Nanobody design against a bacterial surface antigen domain

The target was a bacterial surface antigen domain-containing protein, possibly just one domain of it. The site comprised a helix rich in aromatic and polar side chains, along with neighboring strands and loops.

Target sequence: MMNDYDRKQQENAVFFALNNLKTGQLTRWYNGNTGARGTVKVSMSYPQGSGYCRVLMSQIYYNNKKRDFSETACINSIDNTWRFVR

Starting nanobody: EVQLQASGGGFVQPGGSLRLSCAASGATSGVLTMGWFRQAPGKEREFVSAISREDVGLHYYADSVKGRFTISRDNSKNTVYLQMNSLRAEDTATYYCAWLVRLNEDEVKLYWGQGTQVTVSS

Folding the sequences together gives this model.
Amino acid sequence: MMNDYDRKQQENAVFFALNNLKTGQLTRWYNGNTGARGTVKVSMSYPQGSGYCRVLMSQIYYNNKKRDFSETACINSIDNTWRFVR
Amino acid sequence: EVQLQASGGGFVQPGGSLRLSCAASGATSGVLTMGWFRQAPGKEREFVSAISREDVGLHYYADSVKGRFTISRDNSKNTVYLQMNSLRAEDTATYYCAWLVRLNEDEVKLYWGQGTQVTVSS
């Protein structure tokens, strides 16, 4: 299980990617104290309603393990709120 | 609710410097990221820089401003700063601060401030 600091690093990378990266771009984080690292890539963006959705692909390495997963989040122009699709 | 006030814009000669400030008021306990976007007339709003609230050294810059702009924060004042050096005509734009705030486990809201105008001209 990642510590709280590394989980926050991943969270920051996810929201940075959602708001700031172009489709196909990625961002990375690294914690030299734990050796944990991650990447978050915007793999797809598509319109939805008054806004858009983005599909993110994440890779996290910690404790000699790799975790791959995707998440989808959407934002609209009415309330400017990102919501993950469950 | 979070309200953002941006300031520090103005007219400056090419090569000059300006420092933008963005202060937040209201419920700021869930702030994740604070940043700057800009929009020139006839163009889409573009990312400039962002900094995380909780980490030292986690900051991001658009390629067009790397080496010239520096983002910083003062968490005790709920304020983010953008130091803009070596300004160029193409930096002319309205600059908007934007803050990402976690509302609950499922929702993160993007708040925008009113713009502050930066004009770089001879």

All structures and binding effects described here were computed, and none was measured at the bench. Residues were numbered sequentially along each chain, without an antibody numbering scheme. Each step mutated the working design, meaning the best nanobody so far, and was compared with it.

The first step combined E54Q in CDR2 with E107H in CDR3. Binder Glu54 had formed a salt bridge with target Lys8, and Glu107 one with target Arg83. The variant underperformed in silico and was dropped. Gln54 only grazed the target, while His107 lay against target Thr81 and Arg83 without a salt bridge. Losing the charge pairs probably accounted for the decline.

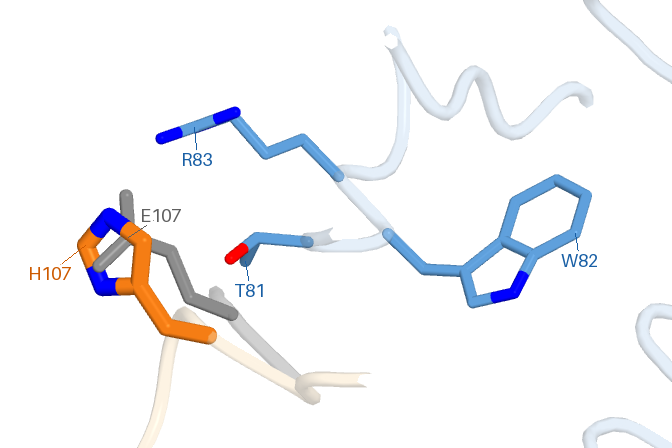
E107H beside target Thr81, Trp82 and Arg83, with the old side chain gray, the new one orange and target residues blue. In every panel, a dashed line is a polar contact in that particular model; the text counts only contacts that most of the models share.

Step 2 was A50L, at a CDR2 alanine resting against target Phe16. It was predicted to bind far worse, and no reliable pose emerged. Leucine may have been too large for the space next to that ring.

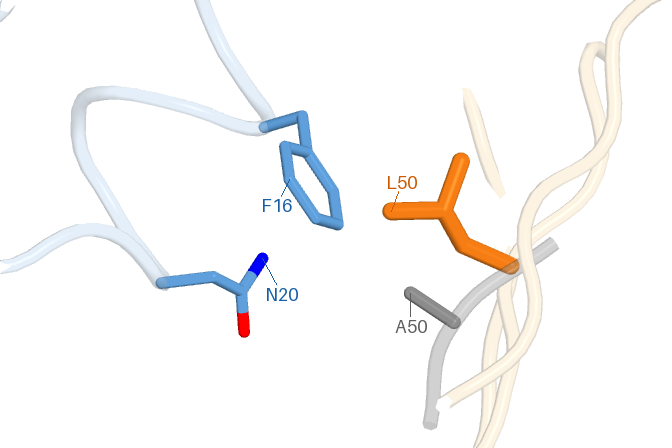
A50L with target Phe16 and Asn20.

Step 3 paired T33K in CDR1 with E54Q. Binder Thr33 had brushed target Asn12, and Glu54 had paired with Lys8. The calculation strongly disfavored the variant and could not place it confidently. Since a pose had survived E54Q in step 1, the long, charged lysine was the likelier culprit.

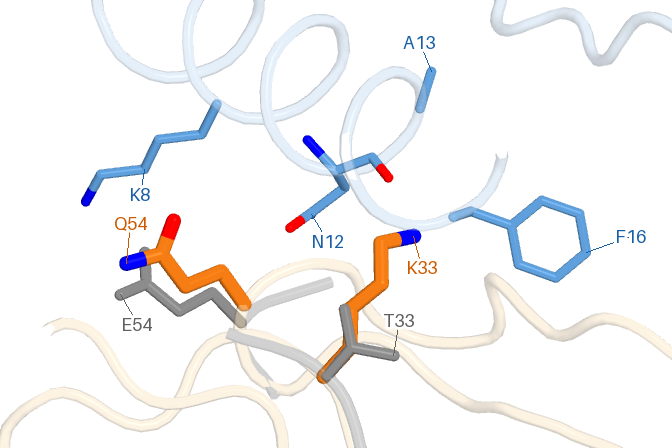
T33K and E54Q laid onto the earlier pose, near target Lys8, Asn12, Ala13 and Phe16.

In step 4, L58N changed a CDR2 leucine lying against target Gln9, and K109N a CDR3 lysine at the fringe of target Asp79, Asn80 and Thr81. The result was far inferior by the score, with no dependable pose. Lost hydrophobic contact or lost positive charge near target Asp79 could have contributed.

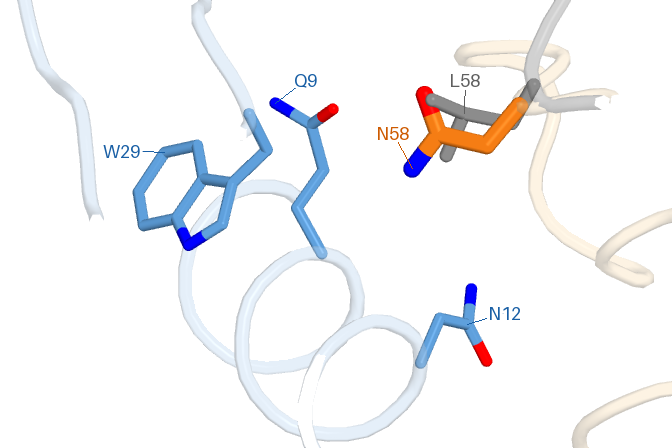
L58N with target Gln9, Asn12 and Trp29.

Step 5 changed the same leucine and lysine, this time with L58P and K109R. Predicted binding fell sharply, and the pose was uncertain. Arginine preserved the charge, so the removal of binder Leu58 was a plausible common cause in both steps, though it was never tested alone.

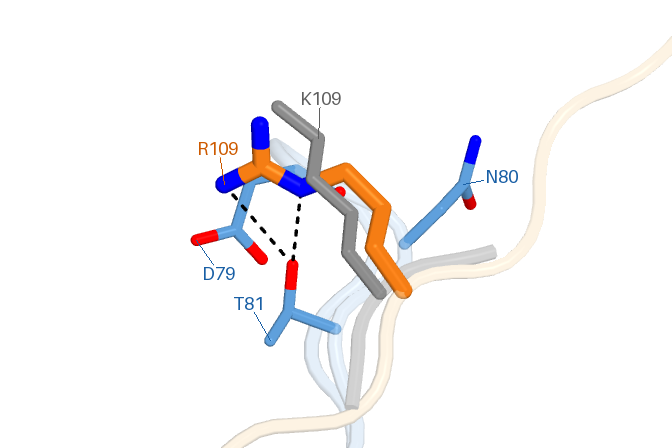
K109R with target Asp79, Asn80 and Thr81.

Step 6 introduced D55R in CDR2 and L100S and L110Y in CDR3. Binder Asp55 had hydrogen-bonded to target Tyr5, Leu100 had nestled against Phe15 and Asn19, and Leu110 had made a backbone hydrogen bond with Asn80. This variant underperformed badly in silico and gave no trustworthy complex. Serine would have covered less of target Phe15, but the charge reversal or the bulky tyrosine could also have been responsible.

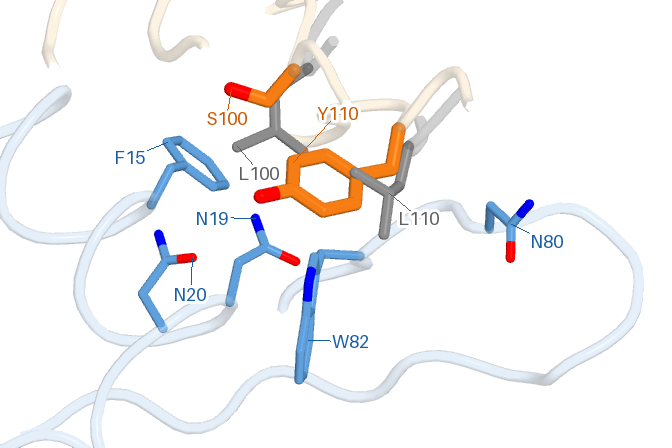
L110Y and L100S with target Phe15, Asn19, Asn20, Asn80 and Trp82.

Step 7 made R102N and V108D in CDR3. Binder Arg102 had formed a salt bridge with target Glu11, while Val108 had touched Phe15 and bonded to the Trp82 backbone. The pair was predicted to diminish binding greatly, leaving no credible pose. Removing a charge pair while setting a carboxylate beside an aromatic face was probably costly.

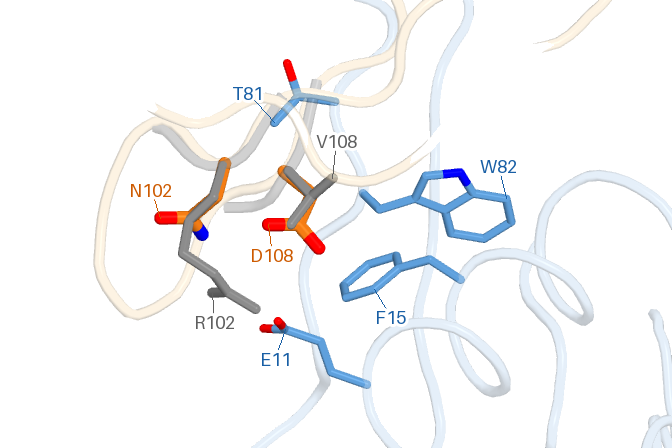
V108D and R102N laid onto the earlier pose, near target Glu11, Phe15, Thr81 and Trp82.

Step 8 was S52G, at a CDR2 serine in slight contact with target Asn12. The calculation favored it, and it became the working design. Glycine itself added no contact, but binder Arg53 and Val56 now met target Lys8, and Asp55 formed a salt bridge with it. The extra backbone freedom may have let the loop settle against the helix.

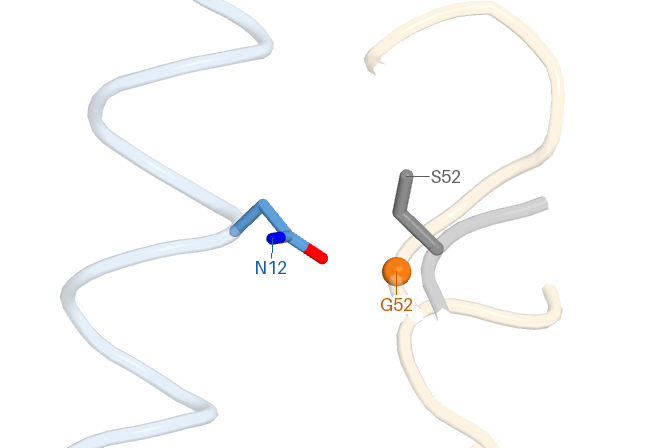
S52G with target Asn12.

In step 9, E107R replaced the binder glutamate that lay against target Thr81 and paired with Arg83. The variant was predicted to bind worse. Arg107 still reached target Thr81 but put a positive charge close to Arg83. Attraction had apparently become repulsion, consistent with step 1.

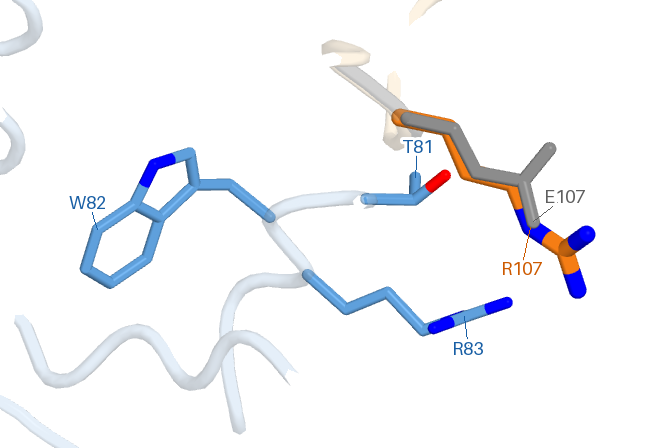
E107R with target Thr81, Trp82 and Arg83.

Step 10 combined D55Q and K109S. Binder Asp55 had been paired with target Lys8, and Lys109 had skimmed the region from Asp79 to Thr81. By the score the variant was much inferior, and its placement was unreliable. The lost salt bridge was one possible cause, but the mutations could not be separated.

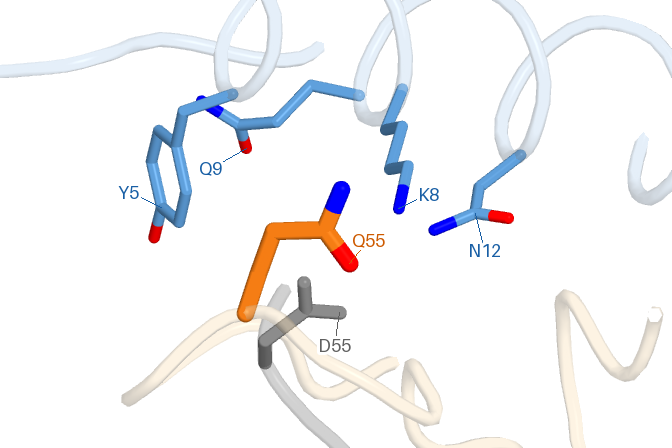
D55Q with target Tyr5, Lys8, Gln9 and Asn12.

Step 11 made L100R, R102K and L110T. Binder Leu100 had covered target Phe15 and Asn19, Arg102 had paired with Glu11, and Leu110 had contacted Asn19, Ile75 and the Asn80 backbone. The trio was heavily disfavored by the calculation, with no convincing pose. As in step 6, both leucines were gone, suggesting that this patch needed their nonpolar surface.

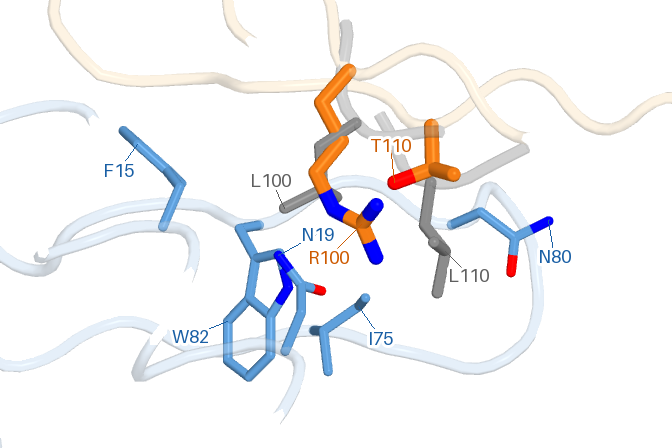
L100R and L110T with target Phe15, Asn19, Ile75, Asn80 and Trp82.

Step 12 was L32F, at a CDR1 leucine resting on target Phe15. It underperformed the working design in silico. Yet Phe32 reached target Glu11 and Asn12 as well as Phe15, and binder Asp106 gained a backbone bond with target Phe84. The contacts did not explain the decline.

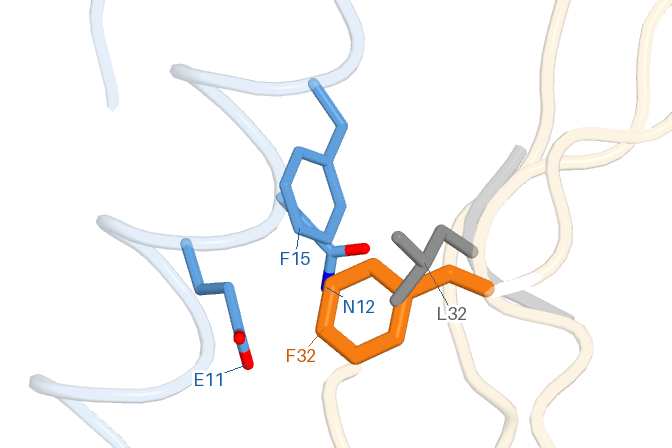
L32F with target Glu11, Asn12 and Phe15.

Step 13 paired R53Q with V108A. Binder Arg53 had leaned on target Lys8 and formed a salt bridge with Glu11, and Val108 had contacted Phe15 and the Trp82 backbone. Together the mutations were predicted to boost binding, and both were kept. Gln53 hydrogen-bonded to target Glu11 and Asn12, Ala108 retained the valine's contacts, and binder Asp106 gained the backbone bond to target Phe84. Either removing a positive charge beside target Lys8 or letting CDR3 sit closer to the strand could have helped.

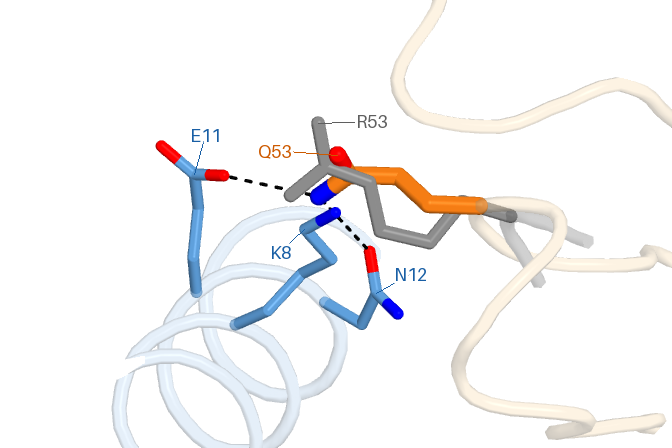
R53Q with target Lys8, Glu11 and Asn12.

Step 14 introduced T33D, G57N and E105R, one in each CDR. Binder Thr33 and Gly57 had no consistent target contact, and Glu105 only brushed target Arg86. The variant was superior by the score and became the working design. Asp33 lay against target Phe16 and hydrogen-bonded to Asn20, which binder Ala50 now touched too. Asn57 made no lasting contact, and Arg105 merely grazed target Phe15 and Arg86. The new foothold at binder position 33 was the most visible explanation, though it was not isolated.

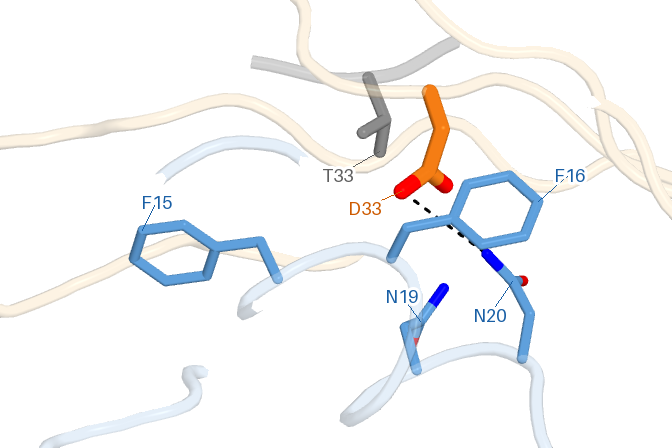
T33D with target Phe15, Phe16, Asn19 and Asn20.

In step 15, L32Q replaced the binder leucine on target Phe15. Predicted binding was essentially unchanged, so the working design stayed. Gln32 kept that contact and added a hydrogen bond to target Asn12, while binder Asp55 lost one to target Gln9. Gains and losses may have canceled.

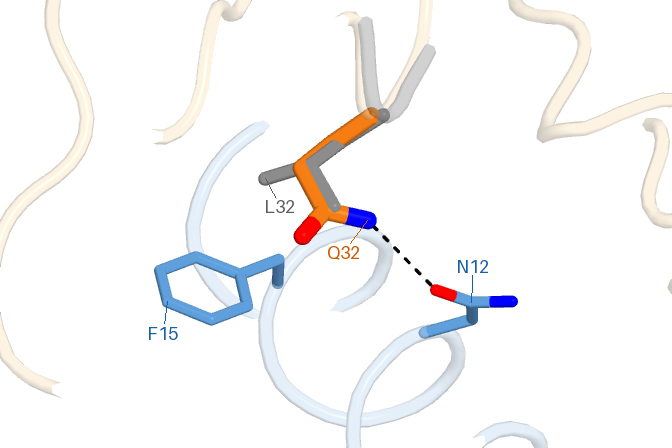
L32Q with target Asn12 and Phe15.

Step 16 combined L32I and D33S. Binder Leu32 had rested on target Phe15, and Asp33 had engaged Phe16 and Asn20. The pair outperformed the working design in silico and was carried forward. Ile32 spanned target Asn12, Phe15 and Phe16, and Ser33 kept the aspartate's contacts without its charge. In the binder framework, Tyr60 reached target Thr27 and the Leu26 backbone, and Asp63 formed a salt bridge with target Lys22. A closer CDR1 fit and these framework contacts seemingly outweighed the CDR2 bonds lost at target Lys8 and Gln9.

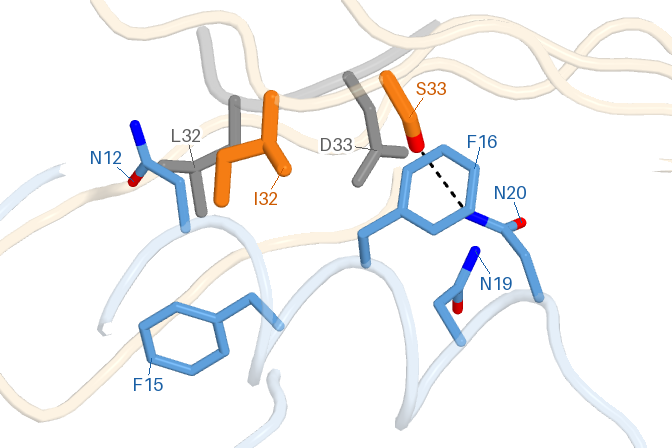
D33S and L32I with target Asn12, Phe15, Phe16, Asn19 and Asn20.

Step 17 was A108F, at the binder alanine touching target Phe15 and bonded to the Trp82 backbone. The calculation disfavored it. Phe108 kept both contacts and added target Phe84, but the pose shifted, and binder Ile32 and Ser33 came away from target Phe16. The larger ring probably gained local contact at the expense of the CDR1 fit.

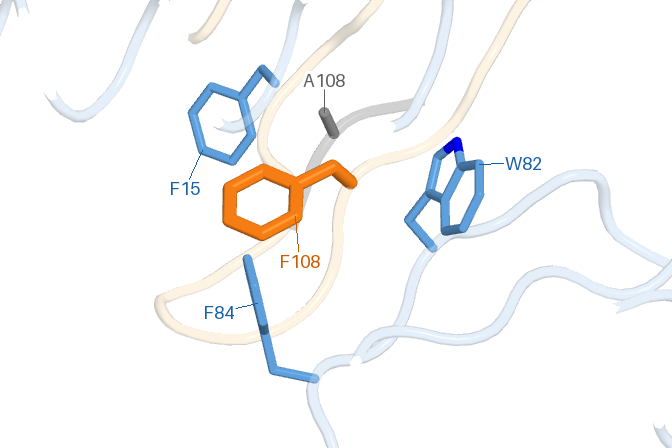
A108F with target Phe15, Trp82 and Phe84.

Step 18 made L103I together with A108F. Binder Leu103 had only grazed target Thr81, and Ala108 had sat against Phe15 and the Trp82 backbone. This variant was predicted to bind far worse. The pose moved again with the same CDR1 losses, and Ile103 had no persistent contact. The steeper decline than in step 17 suggested an added cost from isoleucine, perhaps through the shape of the loop.

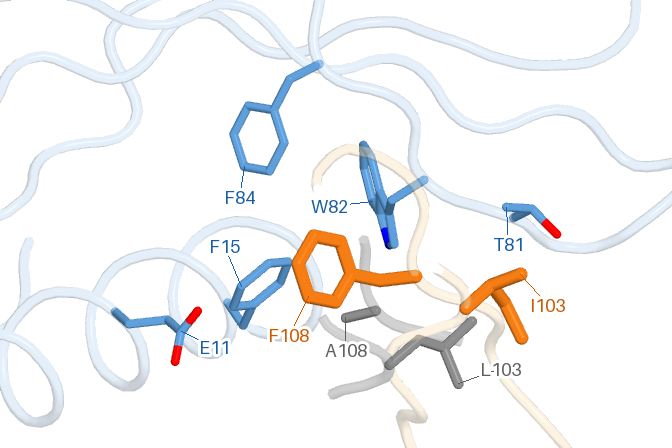
A108F and L103I with target Glu11, Phe15, Thr81, Trp82 and Phe84.

Step 19 introduced R105E, E107W and L110Q. By then binder Arg105 was paired with target Glu11, though close to Arg7. Glu107 had been paired with target Arg83, and Leu110 had lain against Asn19, Ile75 and Asn80. The variant was inferior by the score. Glu105 left the interface, Trp107 touched target Thr81 and Arg83 without a salt bridge, and Gln110 traded packing for a hydrogen bond to target Asn19 while keeping its backbone bond. The lost charge pairs and nonpolar contact probably shared the cost.

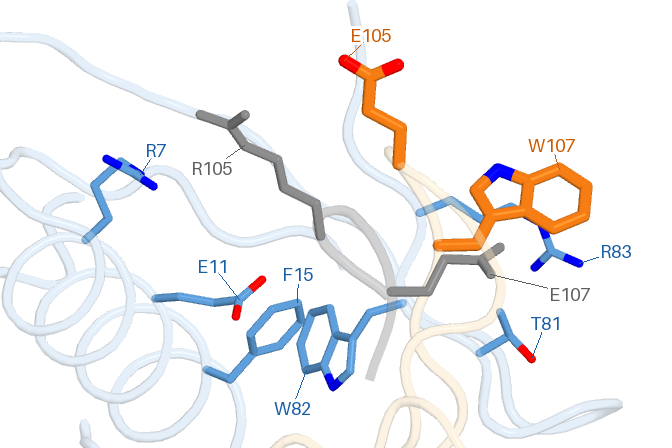
E107W and R105E with target Arg7, Glu11, Phe15, Thr81, Trp82 and Arg83.

The best design overall came from step 16. It carried L32I, T33S, S52G, R53Q, G57N, E105R and V108A, had a confidently modeled interface, and was predicted to bind far better than the starting nanobody.

Final nanobody: EVQLQASGGGFVQPGGSLRLSCAASGATSGVISMGWFRQAPGKEREFVSAIGQEDVNLHYYADSVKGRFTISRDNSKNTVYLQMNSLRAEDTATYYCAWLVRLNRDEAKLYWGQGTQVTVSS

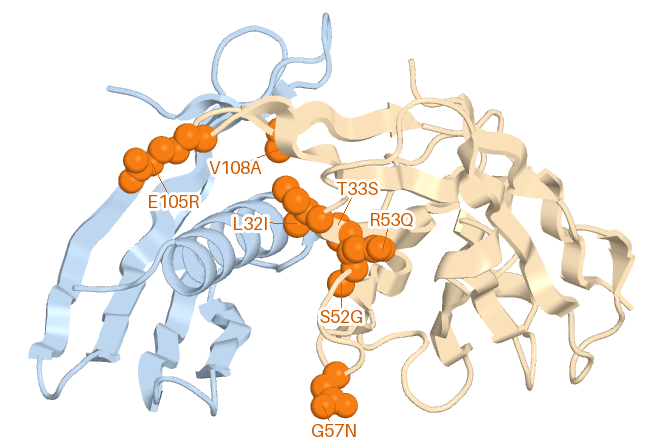
The final complex, with the target pale blue, the binder pale orange and side chains that differ from the start as orange spheres.

The predictions favored a binder that covered target Phe15 and Phe16 with modestly sized, mostly aliphatic side chains: Ile32, Ala50, Leu58, Leu100 and Ala108, with Leu110 alongside on target Asn19 and Ile75. A small polar residue at binder position 33 suited target Asn20, and glycine was preferred to serine at binder position 52. Binder Tyr60 and Asp63 extended the interface to target Leu26, Thr27 and Lys22. In CDR3, the backbone at positions 106, 108 and 110 bonded to target Phe84, Trp82 and Asn80. The favored charges were complementary, with binder arginines 102 and 105 facing target Glu11, Asp106 facing Arg86, and Glu107 facing Arg83.

The calculations argued against leucine at binder position 50, phenylalanine at 32 or 108, and giving up the negative charge at 107. Less directly, since they came with other mutations, they also argued against lysine at 33, aspartate at 108 and replacing the interface leucines at 58, 100 and 110. Extra contacts from a larger side chain did not by themselves improve predicted binding.